User: The target is a bacterial DinB superfamily protein, with this sequence: MNDFAALYHRDITRLRQEIDAYATEDALWLTTEGISNPAGNLCLHLIGNLRTFIGLGLGGYPYVRDRAAEFASRNIPKAELLAALDELLPIITDSVGKLSEEDLKKPYPDNPLGYEMSVGYFLIHLNGHLNYHLGQIDYHRRILTHNGAIPLASK

The starting minibinder is: VSELEELERLIEEEEEFDEEAREMGRLFLEAAEESGDYDQITKAANKASKIFKARGGNEETIREVMHFIFMRFF

In silico complex, binder last:
């Protein structure tokens, strides 16, 4: 497993742990002043983002994204979110894990950021995006449910 | 509040954006309003970038603004 695949595996595993750690299912969907998107929506958003730009865009895994539903959905059971993350993990690790060093240097098609970039550049960007929302989810959980730190997954 | 209205608010409130960065953000919002779908987000980014560069905008501003937008809404 190359370094990108290892880090995506680690961080998607962390996302699953964060969602699982919510003390109640309702808390996944709580909002408060200053927070527009609760963890449930951020989780759906990350799944849609990664399935689109990595699963479909790099791995050839068919996916039809409904971005509006990612942010409009409410009260999806925790078990469904966890099942979607369990499906996501092998798709992303396979899609990234089969890339050669030459593949990483190729341009990513269609310039989704509005400028030319390599596959490797975009994978770094997408990992940053994943960890940005992981941080938001972690603080949402700690503040709204008073849960403490989660033990780190095996590194 | 639509997600584009929320994005507009976030762009306007970002203290680190100068007027050129706000212009790039507005160009993205205008392009995105034309369709609002997922494949249209990539097209909106490309249309906004092309117009912004044609007006003398620099690529670093595009990267900064699109990073801001992507991190929050993509």
């Amino acid at each position: 497993m190359n370094d990108f695949a290892a880090l995506y595996h680690r961080d998607i595993t962390r996302l699953r742990q964060e969602i699982d750690a919510y003390a109640t299912e309702d808390a996944l969907w709580l909002t408060t002043e200053g927070i527009s998107n609760p963890a449930g929506n951020l989780c759906l958003h990350l799944i849609g983002n990664l399935r689109t730009f990595i699963g479909l865009g790099l791995g050839g895994y068919p996916y039809v994204r409904d971005r509006a539903a990612e942010f409009a959905s409410r009260n999806i059971p925790k078990a469904e979110l966890l099942a979607a993350l369990d499906e996501l993990l092998p798709i992303i690790t396979d899609s990234v894990g089969k890339l050669s060093e030459e593949d990483l240097k190729k341009p990513y098609p269609d310039n989704p950021l509005g400028y030319e970039m390599s596959v490797g550049y975009f994978l770094i960007h997408l990992n940053g995006h994943l960890n940005y929302h992981l941080g938001q989810i972690d603080y949402h959980r700690r503040i709204l449910t008073h849960n403490g730190a989660i033990p780190l997954a095996s590194k | 509040v639509s997600e584009l209205e929320e994005l507009e608010r976030l762009i306007e409130e970002e203290e680190e954006f100068d007027e050129e960065a706000r212009e790039m953000g507005r160009l993205f919002l205008e392009a995105a309003e034309e369709s609002g779908d997922y494949d249209q987000i990539t097209k909106a980014a490309n249309k906004a970038s092309k117009i912004f560069k044609a007006r003398g905008g620099n690529e670093e501003t595009i990267r900064e603004v699109m990073h801001f937008i992507f991190m929050r809404f993509f």

All structures and outcomes here are computed rather than measured, so real binding may differ.

The first trial is Y38→L + F70→H. Binder Y38 rests against target R67, and F70, on helix 4, sits among target F53, L113, F122, H125, L126 and H129. Does this weaken the interaction?

Reply: No, the predicted interaction is essentially unaffected, so the starting design remains the running best. L38 only grazes target R67. H70 keeps target L113 and H125 and hydrogen-bonds to the latter, which may offset the lost hydrophobic packing.

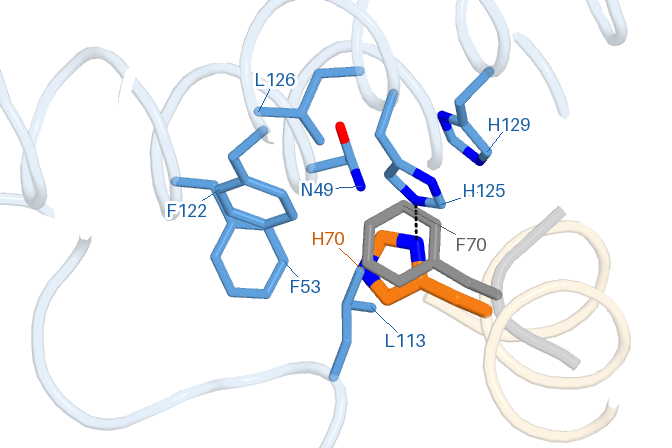
F70→H, with the old side chain gray, the new one orange and target residues, including L113 and H125, blue. The close-ups each come from a single predicted structure, whose polar contacts are dashed; only those that persist from model to model count as bonds in the text.

User: Next is F70→E + F73→L. F70 occupies that same pocket, while F73, also on helix 4, hydrogen-bonds through its backbone to target R67. Stronger binder, weaker binder or no change?

Reply: No change is predicted, and neither edit is kept. E70 touches target L113, H125 and H129 and hydrogen-bonds to H125, so a polar contact may again compensate for the ring. L73 retains the backbone bond, which needs no particular side chain.

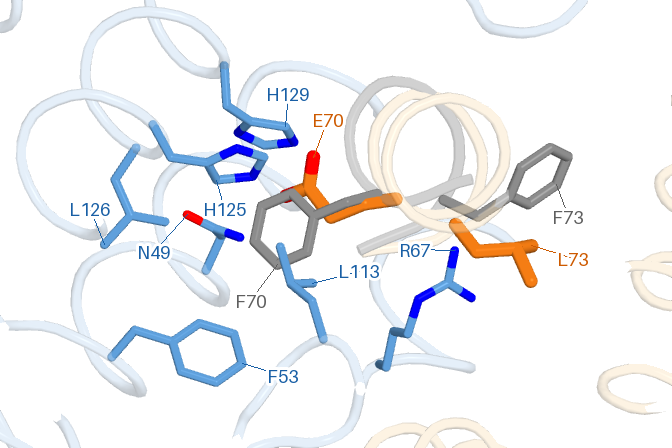
F70→E + F73→L, with target R67, L113, H125 and H129.

User: Binder H67, on helix 4, only brushes target H125. Would H67→D be preferred over the running best?

Reply: Yes, it is predicted to bind far better and becomes the running best. D67 hydrogen-bonds to target Y115 and H125 and lies against H125. Binder I62 and M66 also gain contact with target Y115, and binder F74 with target L113. The short carboxylate probably suits these hydrogen-bond donors and helps seat the helix.

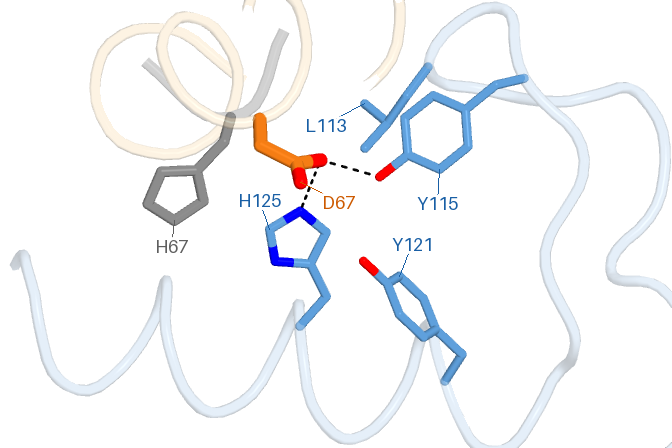
H67→D, with target L113, Y115, Y121 and H125.

User: Binder N46, on helix 3, hydrogen-bonds to the target backbone at D110 and N111, and F70 fills its pocket. What is your verdict on N46→Q + F70→M?

Reply: Unfavourable; predicted binding goes down. Q46 bonds only to target D110, M70 touches only target L113, and binder D67 loses its hold on target H125. Either edit could be responsible, since they arrive together.

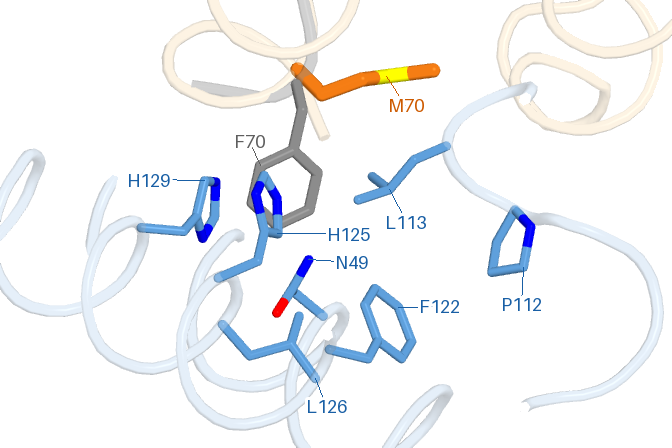
F70→M, with target L113, F122, H125, L126 and H129.

User: Binder F73 leans on target R67 as well as bonding to it through the backbone. Does F73→Y weaken the interaction?

Reply: No, modelled binding is about the same, and F73 stays. Tyrosine reproduces both contacts, and its added hydroxyl apparently finds no partner.

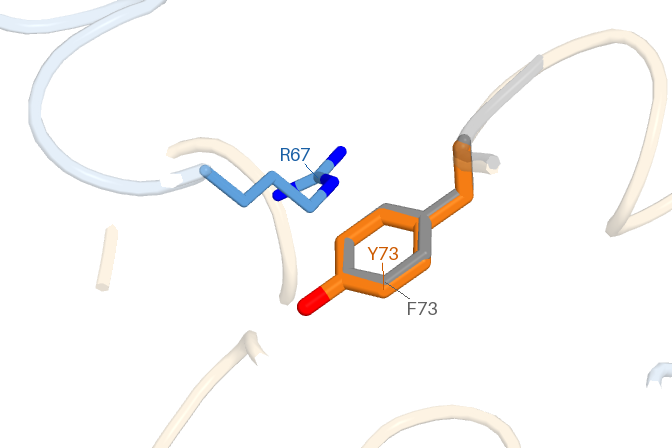
F73→Y beside target R67.

User: Binder A45, on helix 3, sits against target L113. Does A45→Q count as stronger, weaker or unchanged?

Reply: Far weaker, by prediction. The variant cannot be placed on the target with confidence, so its contacts are unknown. Glutamine may simply be too large for the space that alanine occupies.

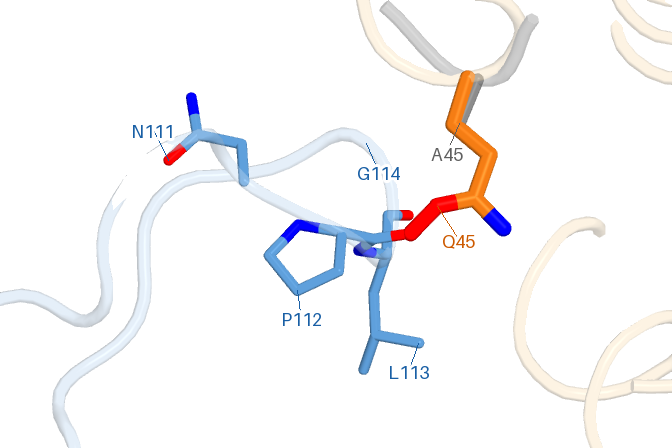
A45→Q, with target N111, P112, L113 and G114.

User: Binder F70 touches target L113, F122, H125, L126 and H129. Would F70→V be preferred for engaging the target?

Reply: No, the running best is expected to bind far better. V70 reaches only target L113 and H125, and binder D67 loses its contacts with H125. New backbone bonds from binder F74 do not make up for this. Valine seems too short to fill the pocket, and its side chain offers no hydrogen bond in exchange.

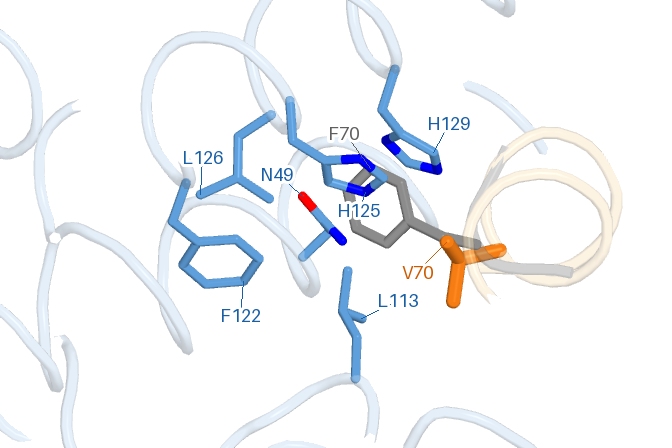
F70→V, with target L113, F122, H125, L126 and H129.

User: How would you judge F70→M alone, replacing the same pocket-filling ring?

Reply: Unfavourable; computed binding falls even with binder N46 intact. M70 touches only target L113. Binder D67 trades its bond to target H125 for one to Y121, and helix 3 loses some packing. A flexible hydrophobic chain appears to be a poor substitute for the broad ring.

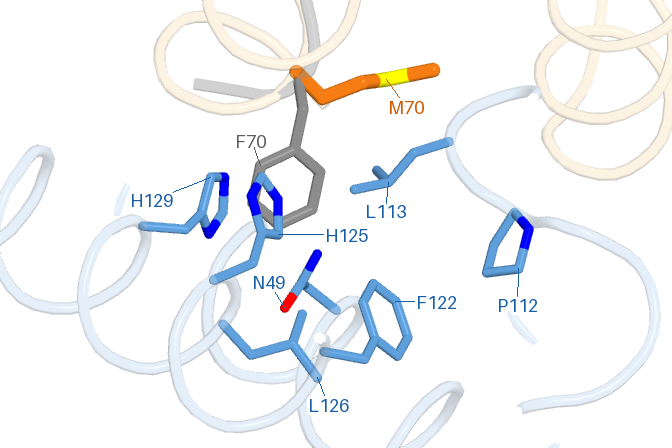
F70→M, with target P112, L113, F122 and H125.

User: Does F73→D, which removes the binder ring lying against target R67, weaken the interaction?

Reply: Yes, the predicted weakening is large. D73 only skims target N37, R67, F71 and H133, and binder N46 and D67 lose their bonds to target N111 and H125, respectively. Since leucine and tyrosine are tolerated, this position probably needs nonpolar bulk more than a charge opposite to the arginine's.

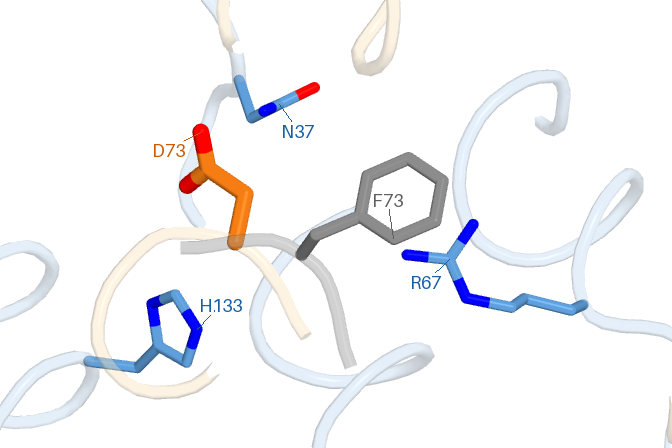
F73→D, with target N37, R67 and H133.

User: Binder M66, on helix 4, nestles against target L113 and Y115. Which bin does M66→F belong in: stronger, weaker or no change?

Reply: A much weaker binder is predicted. F66 touches target L113 and G114 but leaves Y115, while binder A45 loses target L113 and binder N46 loses its bond to target N111. The rigid ring may disturb the fit of this target loop against the binder.

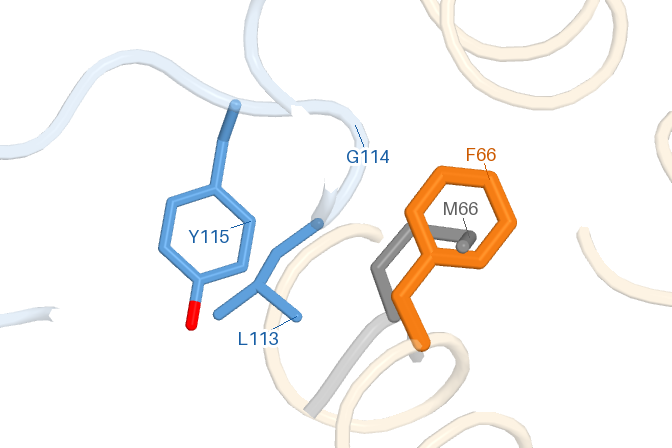
M66→F, with target L113, G114 and Y115.

User: Now take Y38→E + D39→S, in a binder loop. In the running best, Y38 contacts target T52, F53 and R65, while D39 has no steady partner. Would this variant be preferred?

Reply: Yes, it is predicted to bind better, and both edits carry forward. E38 lies against target R67 and forms a salt bridge with it, replacing the one from binder E3. S39 hydrogen-bonds to the target backbone at R65 and R67, and binder I41 also meets R67. The pair plausibly anchors this target loop, though neither edit can be credited alone.

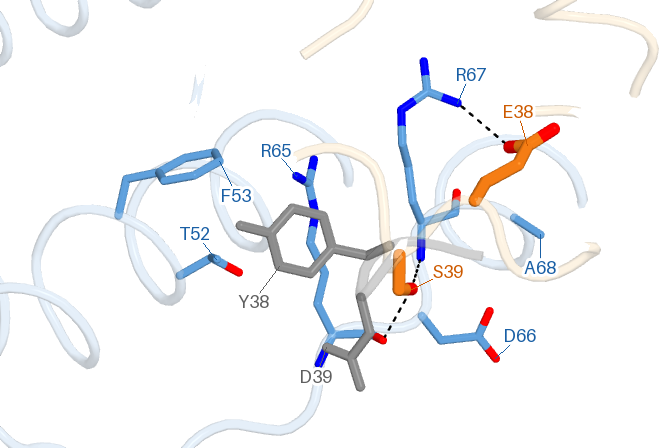
Y38→E + D39→S, with target T52, F53, R65 and R67.

User: Binder E38 now pairs with target R67, and M71, on helix 4, lies against target G128, H129 and Y132. What verdict does E38→F + M71→I get?

Reply: Unfavourable; expected binding drops. I71 keeps the same neighbours. F38 still touches target R67, but the salt bridge reverts to binder E3, and binder S39 loses its bonds to the target backbone. That suggests the loop edit is the costly one, although isoleucine may contribute.

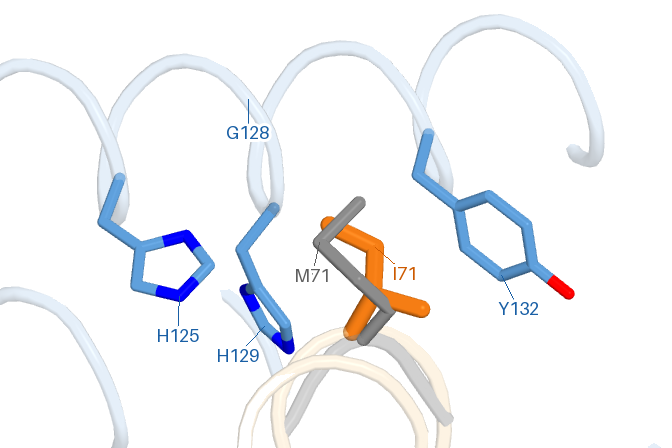
M71→I, with target G128, H129 and Y132.

User: Binder T42, on helix 3, touches target D110 and P112. The binder's terminal F74 rests on target F53 and L113, its backbone bonding to target N49 and R65. Does T42→S + F74→Y weaken the interaction?

Reply: No, the modelled interaction tightens, giving a new running best. S42 touches only target P112. Y74 keeps the old contacts, adds packing against P112 and hydrogen-bonds to that residue's backbone. The hydroxyl is a plausible source of the gain, but the edits are not tested separately.

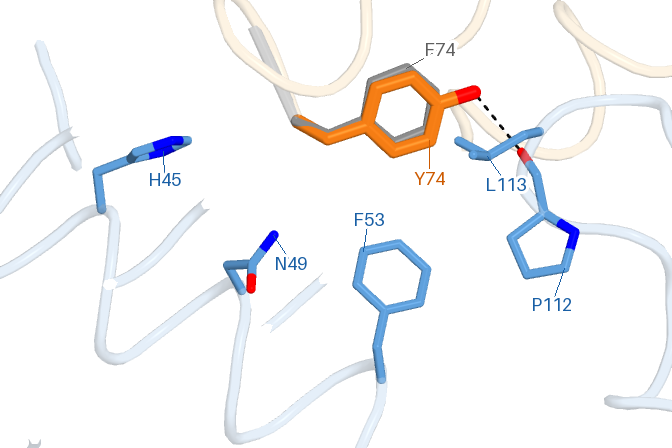
F74→Y, with target N49, F53, P112 and L113.

User: Binder S39 bonds to the target backbone at R65 and R67, and binder N46 does so at D110 and N111. Sort S39→N + N46→L as stronger, weaker or unchanged.

Reply: Weaker, according to the prediction. N39 preserves its bonds, with packing shifted from target R65 to D66. L46 touches target N111, but its side chain cannot hydrogen-bond, which is the likelier cause of the decline.

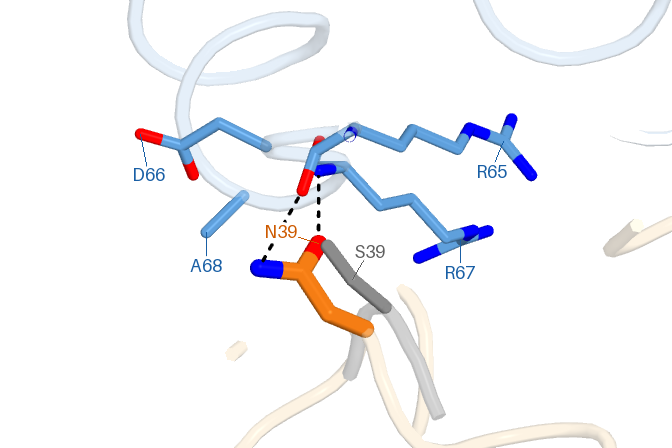
S39→N, with target R65, D66, R67 and A68.

User: Binder S42 sits against target P112. Would S42→L be preferred over the running best?

Reply: No, the running best is predicted to bind far better. No reliable bound arrangement emerges for the variant. Threonine and serine both fit here, so leucine may crowd the target's proline.

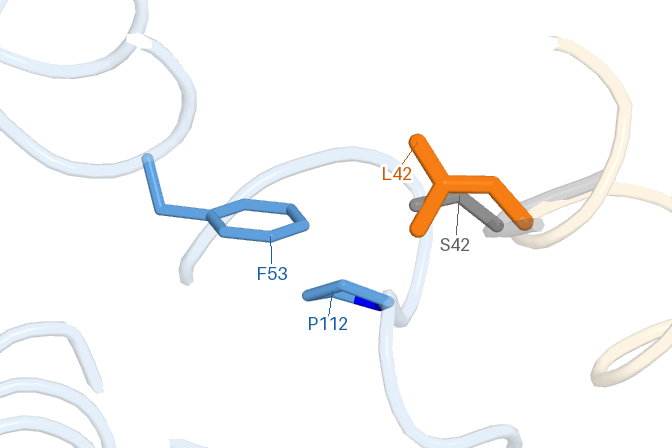
S42→L, with target F53 and P112.

User: Binder R63, on helix 4, lies along target Y115. What verdict would you give R63→E?

Reply: Unfavourable; predicted binding falls sharply. E63 still touches target Y115, so the local contacts do not explain the size of the drop. Farther away, binder S39 loses its packing with target R65 and its bond to R67, and binder Y74 swaps target F53 for R67.

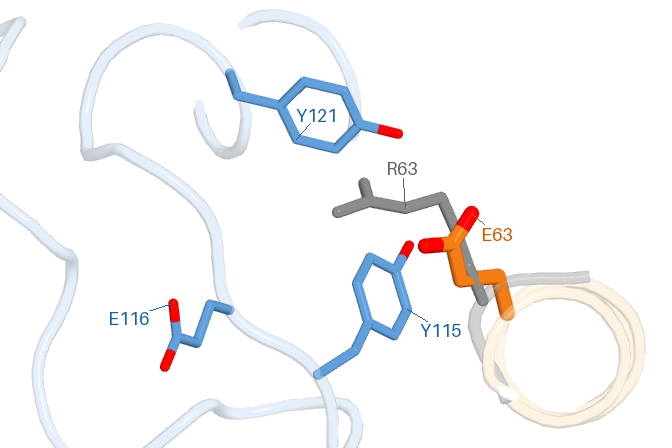
R63→E, with target Y115, E116 and Y121.

User: Which design comes out best overall, and what does this target want from a binder?

Reply: The best carries Y38→E + D39→S + T42→S + H67→D + F74→Y. It is predicted to bind far better than the start, with a confidently modelled interface.

Its sequence is: VSELEELERLIEEEEEFDEEAREMGRLFLEAAEESGDESQISKAANKASKIFKARGGNEETIREVMDFIFMRFY

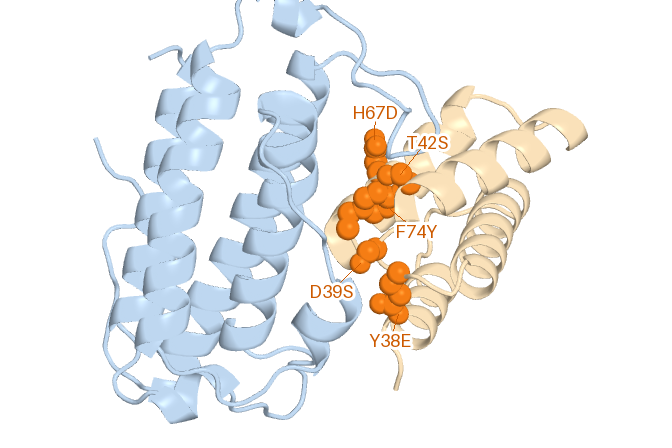
The final complex, with the target pale blue, the binder pale orange and side chains that differ from the start as orange spheres.

The predictions favour close packing supported by well-placed hydrogen bonds. On binder helix 4, the clearest gain is aspartate at 67, bonding to target Y115 and H125. Around it, they favour arginine at 63, flexible methionine at 66 and a bulky, largely nonpolar residue at 73, with methionine retained at 71. Phenylalanine at 70 fills the pocket around target L113 and H125. Histidine and glutamate are tolerated there, but appear only in paired edits made before D67 is present.

Facing the target's loops, the predictions favour small binder residues at 42 and 45 and asparagine at 46 to bond with the backbone. They also favour glutamate at 38 with serine at 39 to hold target R65 and R67, and serine at 42 with tyrosine at 74 beside target P112.

The binder changes they argue against are added bulk at 42 or 45, phenylalanine at 66, valine or methionine at 70, and acidic residues at 63 or 73.